The target is a bacterial cupin domain-containing protein, and the binder is a nanobody of 126 residues. Both are numbered sequentially along the chain shown.

Target sequence: MKYTHLNQQPTTKVSHNSAIDKQTMISSGQIDNLVYFSKACFPPGEIAAGHTHHDMTEVFFIDSGNGEFAINKQIIELTAGSCITIEPGDWHELRNTGDKPLKVTYFGLLTPVNC

Starting nanobody sequence: QVQLQESGGGLVMTGGSLRLSCAVSGRPFSNLIVAWFRQAPGKEREFVSGMLVFSGRTYSADSVKDRFTISRDKTKNTVYLQMNSLKPEDTAVYYCAAVYAGEDTDPESPSDYDYWGQGTQVTVSS

Predicted structure:
């Protein structure tokens, strides 16, 4: 059994935007296939720039706030309770379109390639 | 934590073949990116070939992608570099390197790798 608390995690920055604080509760190398389990806080108007992962599935859960997920050619509106799975190959960009902080909990899993 | 041990280097004639091995200790092996870098005397360390162990996805420098093949054996926690059609330009110390795959890891950048082997010499003679 392992225990951590969010308040014990150092605050780092999202690599695509240094205005976005991130706290990683579980790092790569601790659980098989898990790349990270993190929480991020997007100030109003901030964007994590669009990118693609080829060997990872990401799951985003919106804790609070409002935003958009631009995924390939679609825009998905986000509210608290929204849950989005980003599959390998999906271009994706997360945007805080609201006037309050957008808080998300998210994790990445290494995804097996079909044999 | 992660330890790497290279083997299989040596002297070979132009056109010959060698297989390098990198035995990896540390868990989980599947979360690692493992790569080979090489350094010739007086030159900078350069990327040769790498692999995300979990998926088997490979990355190779253009100069070697037709001649070198990276592979893995998950039961032995070992990564291999099969080097065919060797040229004198391939003469270098070959290093195995590893890092736990992160959100933004660049598999070709030596600065992104946390764990390094001691190197094995490959010499290709005319």
């Amino acid at each position: 059994m392992k225990y951590t608390h969010l308040n014990q995690q150092p605050t780092t920055k999202v690599s695509h935007n240094s205005a976005i604080d991130k706290q990683t509760m579980i790092s790569s190398g601790q659980i098989d296939n898990l790349v990270y389990f993190s929480k991020a806080c997007f100030p109003p108007g901030e964007i994590a720039a669009g990118h693609t992962h080829h060997d990872m599935t990401e799951v985003f859960f919106i804790d609070s706030g409002n935003g958009e997920f631009a995924i390939n050619k679609q825009i998905i509106e986000l509210t608290a309770g929204s849950c989005i799975t980003i599959e390998p190959g999906d271009w994706h960009e997360l945007r805080n379109t609201g006037d309050k902080p957008l808080k998300v909990t998210y994790f990445g899993l290494l995804t097996p390639v079909n044999c | 934590q992660v330890q790497l041990q290279e083997s299989g280097g040596g002297l070979v004639m132009t056109g010959g073949s060698l297989r390098l091995s990198c035995a990896v200790s540390g868990r989980p092996f599947s979360n690692l990116i493992v790569a080979w870098f090489r350094q010739a005397p007086g030159k900078e360390r350069e990327f040769v070939s790498g692999m995300l162990v979990f998926s088997g996805r490979t990355y190779s420098a253009d100069s070697v992608k037709d001649r070198f093949t990276i592979s893995r054996d998950k039961t032995k926690n070992t990564v291999y570099l099969q080097m065919n059609s060797l040229k004198p330009e391939d003469t270098a110390v070959y290093y195995c390197a590893a890092v736990y795959a992160g959100e933004d890891t660049d598999p070709e950048s030596p600065s992104d790798y946390d764990y390094w082997g001691q190197g094995t010499q490959v010499t290709v003679s005319s």

The starting design sits on target strands and loops through all three of its CDRs. In CDR1, the side chain of Asn31 hydrogen-bonds to the backbone of target Asn33 and Leu34, while Pro28 lies against target Gly29 and Asp32. In CDR2, Leu52 and Phe54 cover a patch that includes target Leu110, and Ser55 and Arg57 both engage target Asp55, Arg57 through a salt bridge. In CDR3, Tyr100 rests on target Ser28 and Gly29, the backbone of Ala101 hydrogen-bonds to target Ser28, Glu103 pairs with target Lys22, and Asp104 hydrogen-bonds to target Ser15. All structures and binding effects described here are computed estimates, and only experiments could confirm them.

Trial 1. The starting design is the first running best. R57Y in CDR2 goes in together with Y100L and E103W in CDR3. What happens to predicted binding?

Result: it is much weaker, and the running best stands. Arg57 and Glu103 each hold a salt bridge, to target Asp55 and Lys22, and Tyr100 covers target Ser28 and Gly29. With the replacements, the prediction finds no reliable placement, so no new contacts can be read. Losing two charged partners at once may contribute, but the three effects cannot be separated.

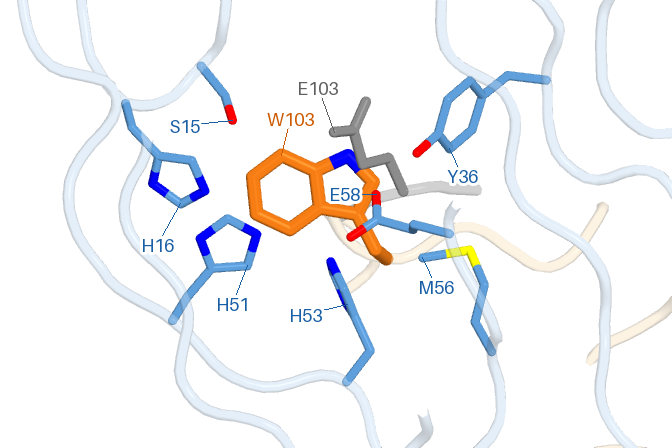
Close-up of E103W laid onto the earlier design's pose, with the old side chain gray, the new one orange and the target's residues blue, among them Tyr36, His53, Met56 and Glu58. These views use one predicted model apiece and draw its polar contacts as dashes; a bond that most other predictions lack is treated as absent in the text.

Trial 2. F54I and R57H in CDR2 are combined with G102F in CDR3. Is the result a stronger or a weaker binder?

Result: it is expected to be a far weaker binder, so nothing is carried forward. Phe54 touches target Asn33, Leu110, Thr111 and Pro112, Arg57 pairs with target Asp55, and Gly102 only grazes target Val35. No dependable pose replaces these contacts. Isoleucine is smaller than phenylalanine and histidine is a less dependable positive charge than arginine, which may both matter, though the trial does not say which replacement does the harm.

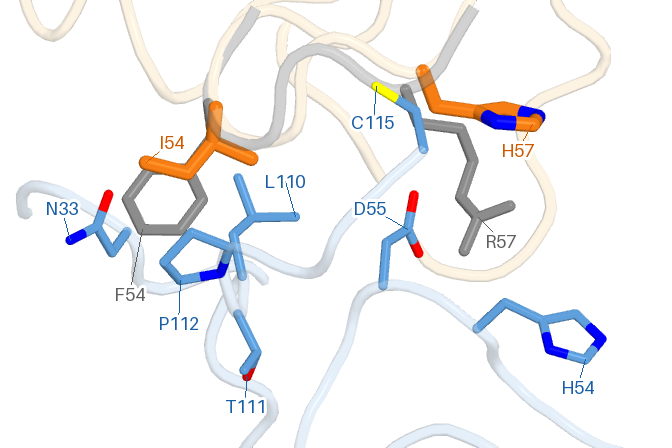
Close-up of F54I and R57H, with target Asn33, Asp55, Leu110, Thr111 and Pro112 among the residues drawn.

Trial 3. S55F in CDR2 joins Y100N and G102A in CDR3. How does predicted affinity respond?

Result: predicted affinity falls sharply, and the running best is unchanged. Ser55 starts with a hydrogen bond to target Asp55, which phenylalanine's side chain cannot make. Tyr100 loses its aromatic ring, and Gly102 gains only a methyl group. The complex is no longer placed with confidence, and the blame cannot be divided among the three.

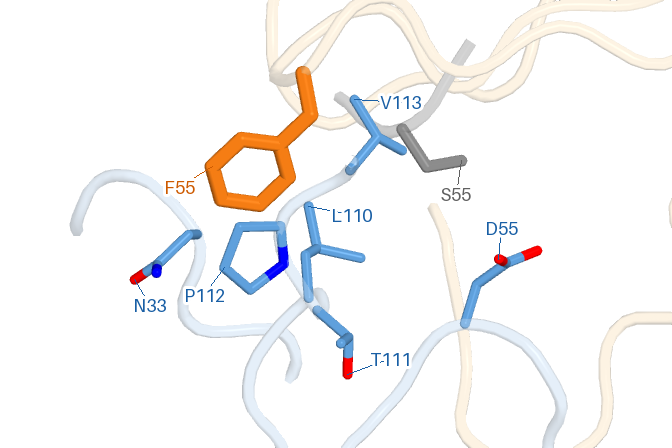
Close-up of S55F, with target Asp55, Leu110, Thr111 and Val113 among the residues drawn.

Trial 4. A single replacement, N31L, changes CDR1. Does it help?

Result: no; it is predicted to weaken binding by a large margin, and Asn31 stays. Its side chain hydrogen-bonds to the backbone of target Asn33 and Leu34 and also touches target Leu110. Leucine is of similar size but has no polar group to offer, so those hydrogen bonds are probably what is missed. The replacement stands alone, so the loss belongs to it.

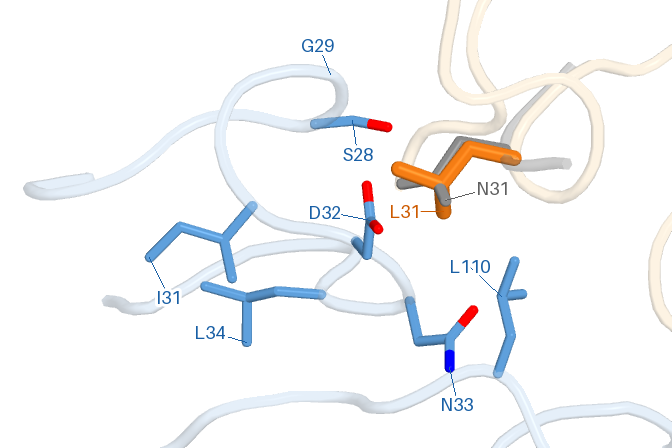
Close-up of N31L, with target Asn33, Leu34 and Leu110 among the residues drawn.

Trial 5. P28A, also in CDR1, is tried alone. What does trimming this side chain do?

Result: predicted binding is stronger, and P28A joins the running best. Pro28 touches target Gly29 and Asp32; Ala28 keeps only Gly29. Meanwhile the binder's Arg27 comes near target Lys2, a meeting of like charges. Neither change accounts for the gain, so the contacts leave it unexplained.

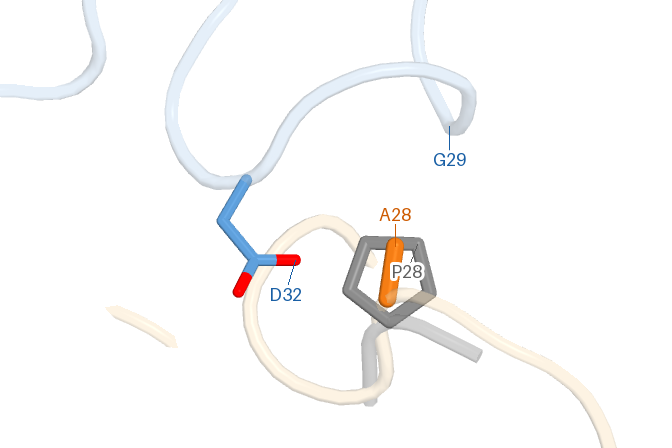
Close-up of P28A, with target Gly29 and Asp32 drawn.

Trial 6. G102L places a larger side chain in CDR3. What is the effect?

Result: the variant is expected to be a far weaker binder and is dropped. Gly102 has only marginal contact with target Val35, so little direct contact is at stake. Leucine's bulk may not fit here, but with no trustworthy pose this remains a guess.

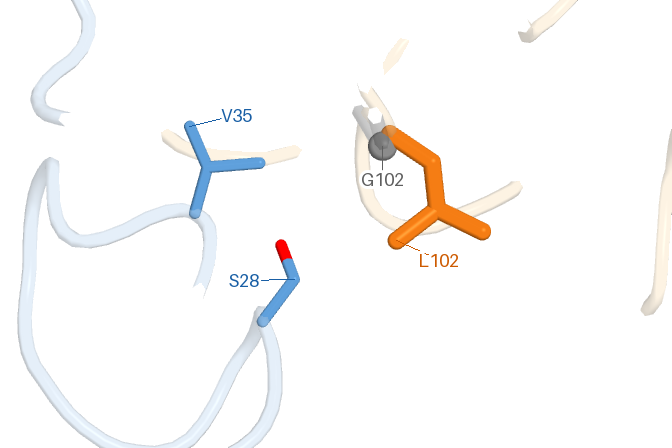
Close-up of G102L, with target Ser28 and Val35 drawn.

Trial 7. Two neighbours in CDR3 change together: A101Y and G102T. Where does affinity go?

Result: predicted affinity rises, and both replacements are carried forward. The backbone hydrogen bond from position 101 to target Ser28 survives, while the new tyrosine side chain reaches target Val35 and Leu110. Thr102 makes only light contact with target Ser28 and Val35. Glu103 gives up its salt bridge with target Lys22 and its contact with target Tyr36, and now lies against target His53. The added tyrosine surface plausibly outweighs that loss, though the two replacements are not tested separately.

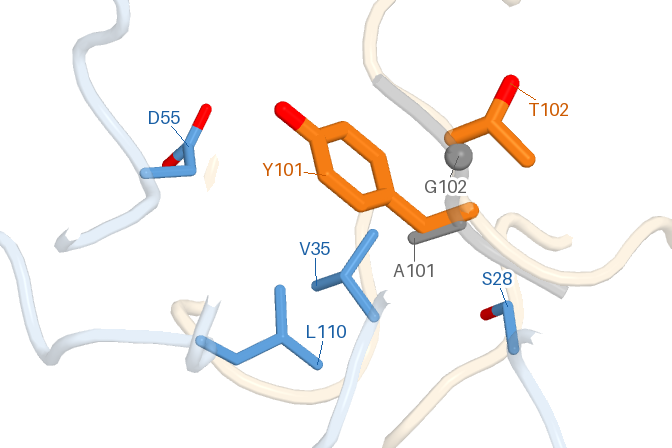
Close-up of A101Y and G102T, with target Ser28, Val35, Asp55 and Leu110 drawn.

Trial 8. S30A in CDR1, R57Q in CDR2 and Y100D in CDR3 are made at once. Stronger or weaker?

Result: predicted binding is far weaker, and none is kept. Ser30 has only slight contact with target Asn33 and Leu110, but Arg57 holds its salt bridge with target Asp55, and Tyr100 covers target Ser28 and Gly29. Glutamine has no charge to pair with Asp55, and aspartate has no ring, so either could be costly. No confident placement remains to tell them apart.

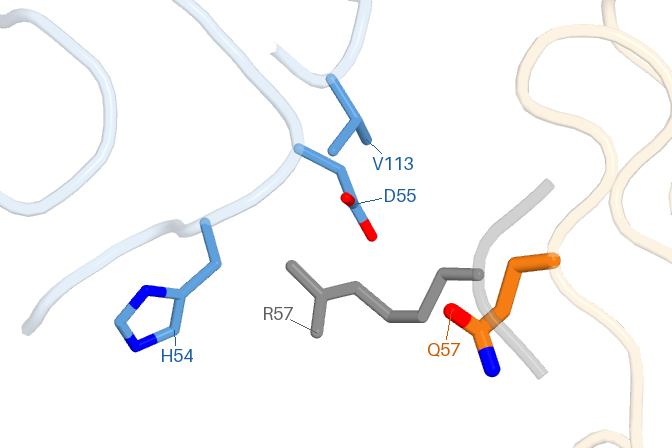
Close-up of R57Q, with target His54, Asp55 and Val113 drawn.

Trial 9. E108L replaces a charged CDR3 residue with a greasy one. Does binding shift?

Result: predicted binding is essentially unchanged, and Glu108 stays. Neither side chain has a lasting contact with the target, which fits the flat outcome.

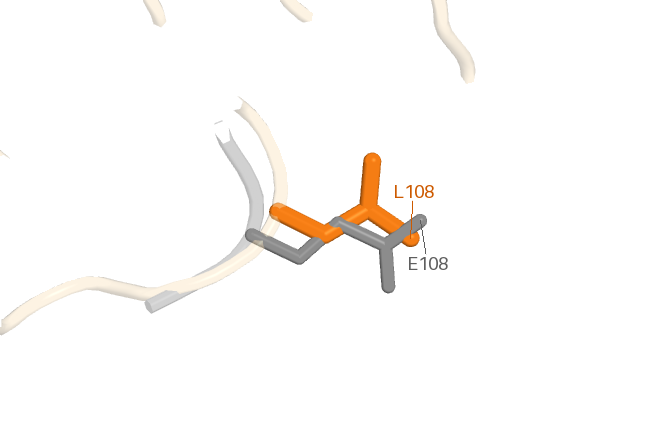
Close-up of E108L, with no target residue close enough to be drawn.

Trial 10. Y101S, E103I and D104W alter a stretch of CDR3. How does the variant fare?

Result: it is predicted to weaken binding greatly, and the running best holds. Tyr101 touches target Val35 and Leu110, Glu103 now hydrogen-bonds to target His53, and Asp104 hydrogen-bonds to target Ser15. Serine is much smaller than tyrosine, and isoleucine cannot make a side-chain hydrogen bond. The pose is lost, and the share of each replacement is unknown.

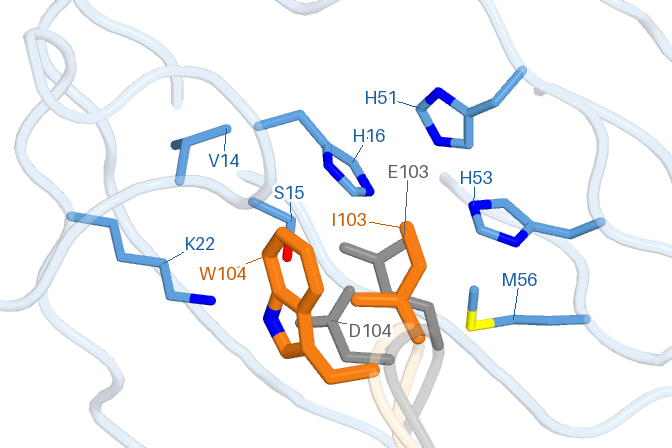
Close-up of E103I and D104W laid onto the earlier design's pose, with target Ser15, Lys22, His53 and Met56 among the residues drawn.

Trial 11. Y100I is made alone in CDR3. Can a branched aliphatic residue stand in for tyrosine?

Result: it is not expected to; predicted affinity drops steeply, and Tyr100 remains. Tyrosine lies over target Ser28 and Gly29, whereas isoleucine yields no reliable pose. Isoleucine is greasy but smaller and not aromatic, which suggests that greasiness alone is not enough here.

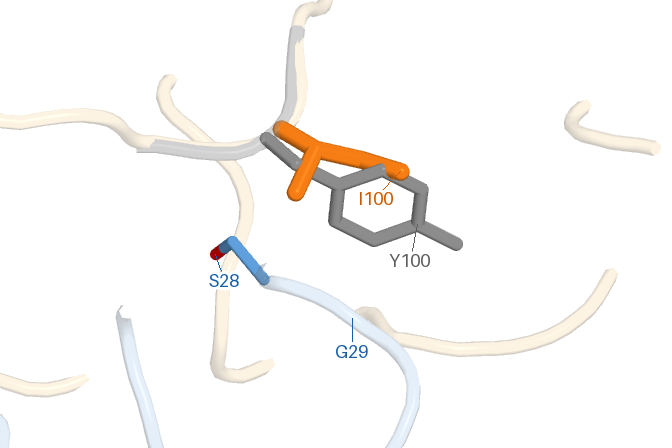
Close-up of Y100I, with target Ser28 and Gly29 drawn.

Trial 12. L52R in CDR2 is paired with D112N in CDR3. Does a positive charge near target Asp55 pay off?

Result: the variant is expected to be a weaker binder, and the running best keeps Leu52 and Asp112. Arg52 does form a salt bridge with target Asp55, but Leu52's contact with target Leu110 goes. Asn31 also leaves Leu110, though it gains a hydrogen bond to target Ser28; Ser55 loses its hydrogen bond to Asp55, and Arg57 packs less closely there. The new charge seems to compete for an aspartate already in use. Residue 112 has no steady target contact before or after.

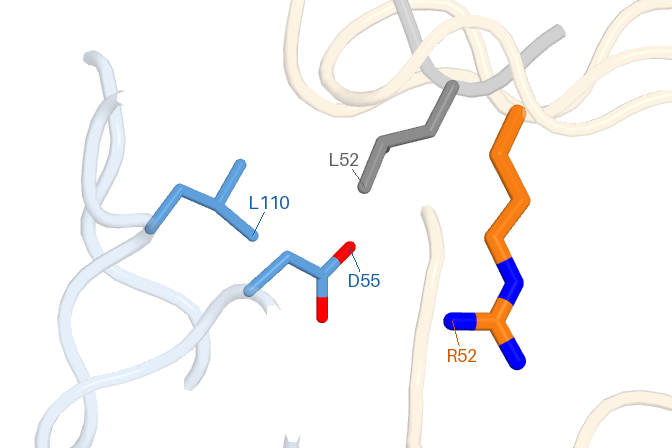
Close-up of L52R, with target Asp55 and Leu110 drawn.

Trial 13. L52K tests the other long, positively charged residue, alone. Is the answer different?

Result: no, predicted binding is again weaker, and the replacement is rejected. Lys52 forms a salt bridge with target Asp55, but Arg57 loses its own, Ser55 loses its hydrogen bond there, and position 52 no longer touches target Leu110. Tyr101 gains a hydrogen bond to Asp55. One salt bridge appears to be swapped for another, at the cost of greasy contact.

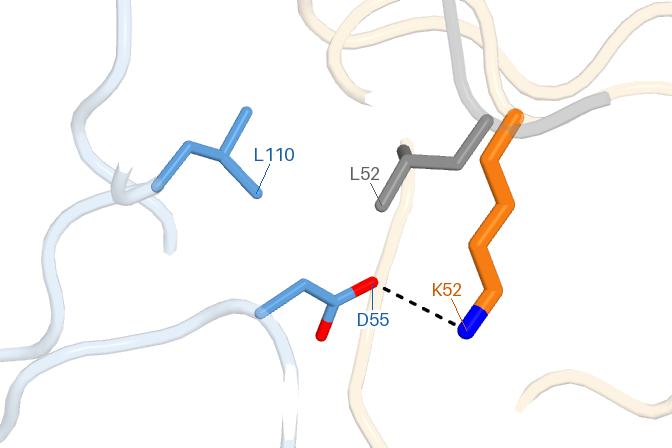
Close-up of L52K, with target Asp55 and Leu110 drawn.

Trial 14. S55A in CDR2 is combined with E103T in CDR3. What is the outcome?

Result: predicted affinity falls, and neither is adopted. Ala55 cannot replace serine's hydrogen bond to target Asp55 and has only faint contact nearby. Thr103 gives up the hydrogen bond to target His53 but touches His53 and Met56. The lost hydrogen bonds may explain the drop, without showing which matters more.

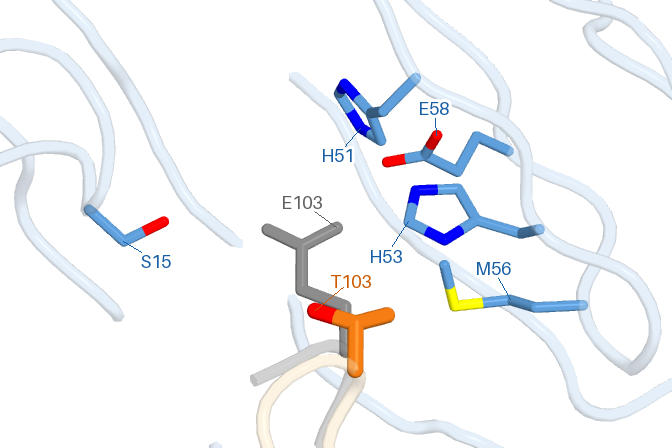
Close-up of E103T, with target Ser15, His51, His53, Met56 and Glu58 drawn.

Trial 15. S30G in CDR1 goes in with E103P and D106N in CDR3. Which way does binding move?

Result: predicted binding is stronger, and all three replacements enter the running best. Pro103 lies against target Tyr36, His53 and Met56, whereas Glu103 had its hydrogen bond to His53 and sat near the like charge of target Glu58. Shedding that charge while gaining greasy contact is a plausible reason. Gly30 keeps only a slight touch on target Leu110, and residue 106 has no steady contact either way, but their effects are not isolated.

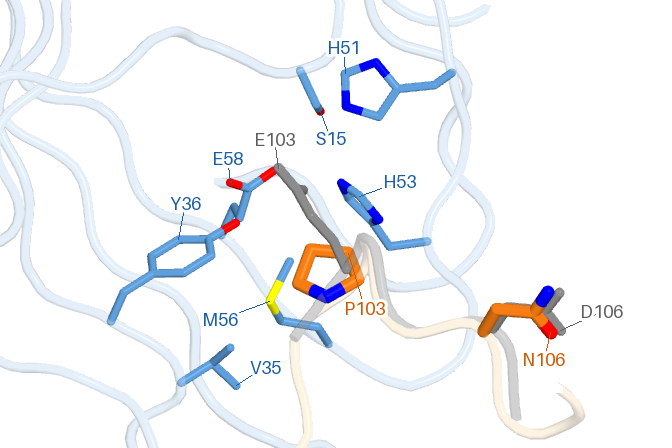
Close-up of E103P and D106N, with target Tyr36, His53, Met56 and Glu58 among the residues drawn.

The running best after trial 15 is the overall best. It carries P28A, S30G, A101Y, G102T, E103P and D106N, and is predicted to bind far more strongly than the starting design.

Final nanobody sequence: QVQLQESGGGLVMTGGSLRLSCAVSGRAFGNLIVAWFRQAPGKEREFVSGMLVFSGRTYSADSVKDRFTISRDKTKNTVYLQMNSLKPEDTAVYYCAAVYYTPDTNPESPSDYDYWGQGTQVTVSS

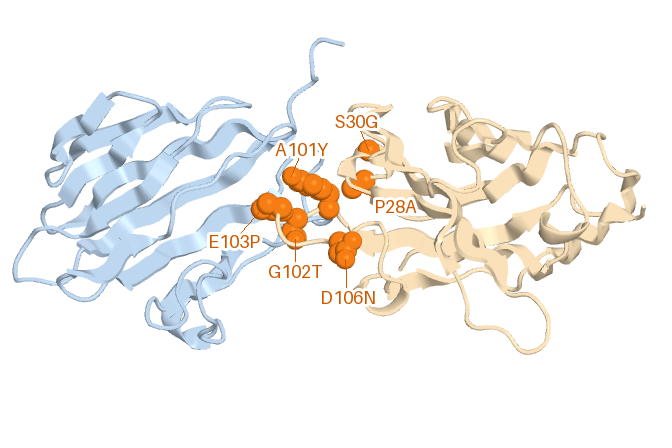
The whole final complex, with the target pale blue, the binder pale orange, and the side chains that differ from the start shown as orange spheres.

What does this target want from a binder? The predictions favor a polar side chain at 31 that can reach the backbone of target Asn33 and Leu34, and an aromatic one at 100 over target Ser28 and Gly29; single replacements support both. At 52 they favor a greasy residue against target Leu110, and advise against a positive charge, since Arg57 already serves target Asp55. Keeping Arg57, Ser55, Phe54 and Asp104 also looks wise, though these were only changed in company. Tyrosine at 101 suits the surface around target Val35 and Leu110, and proline at 103 suits that around target Tyr36 and Met56, again with shared credit. At 102, leucine alone is predicted to be harmful, while threonine is tolerated beside Tyr101. Alanine at 28 is favored over proline for reasons the contacts do not show, and position 108 appears tolerant of change.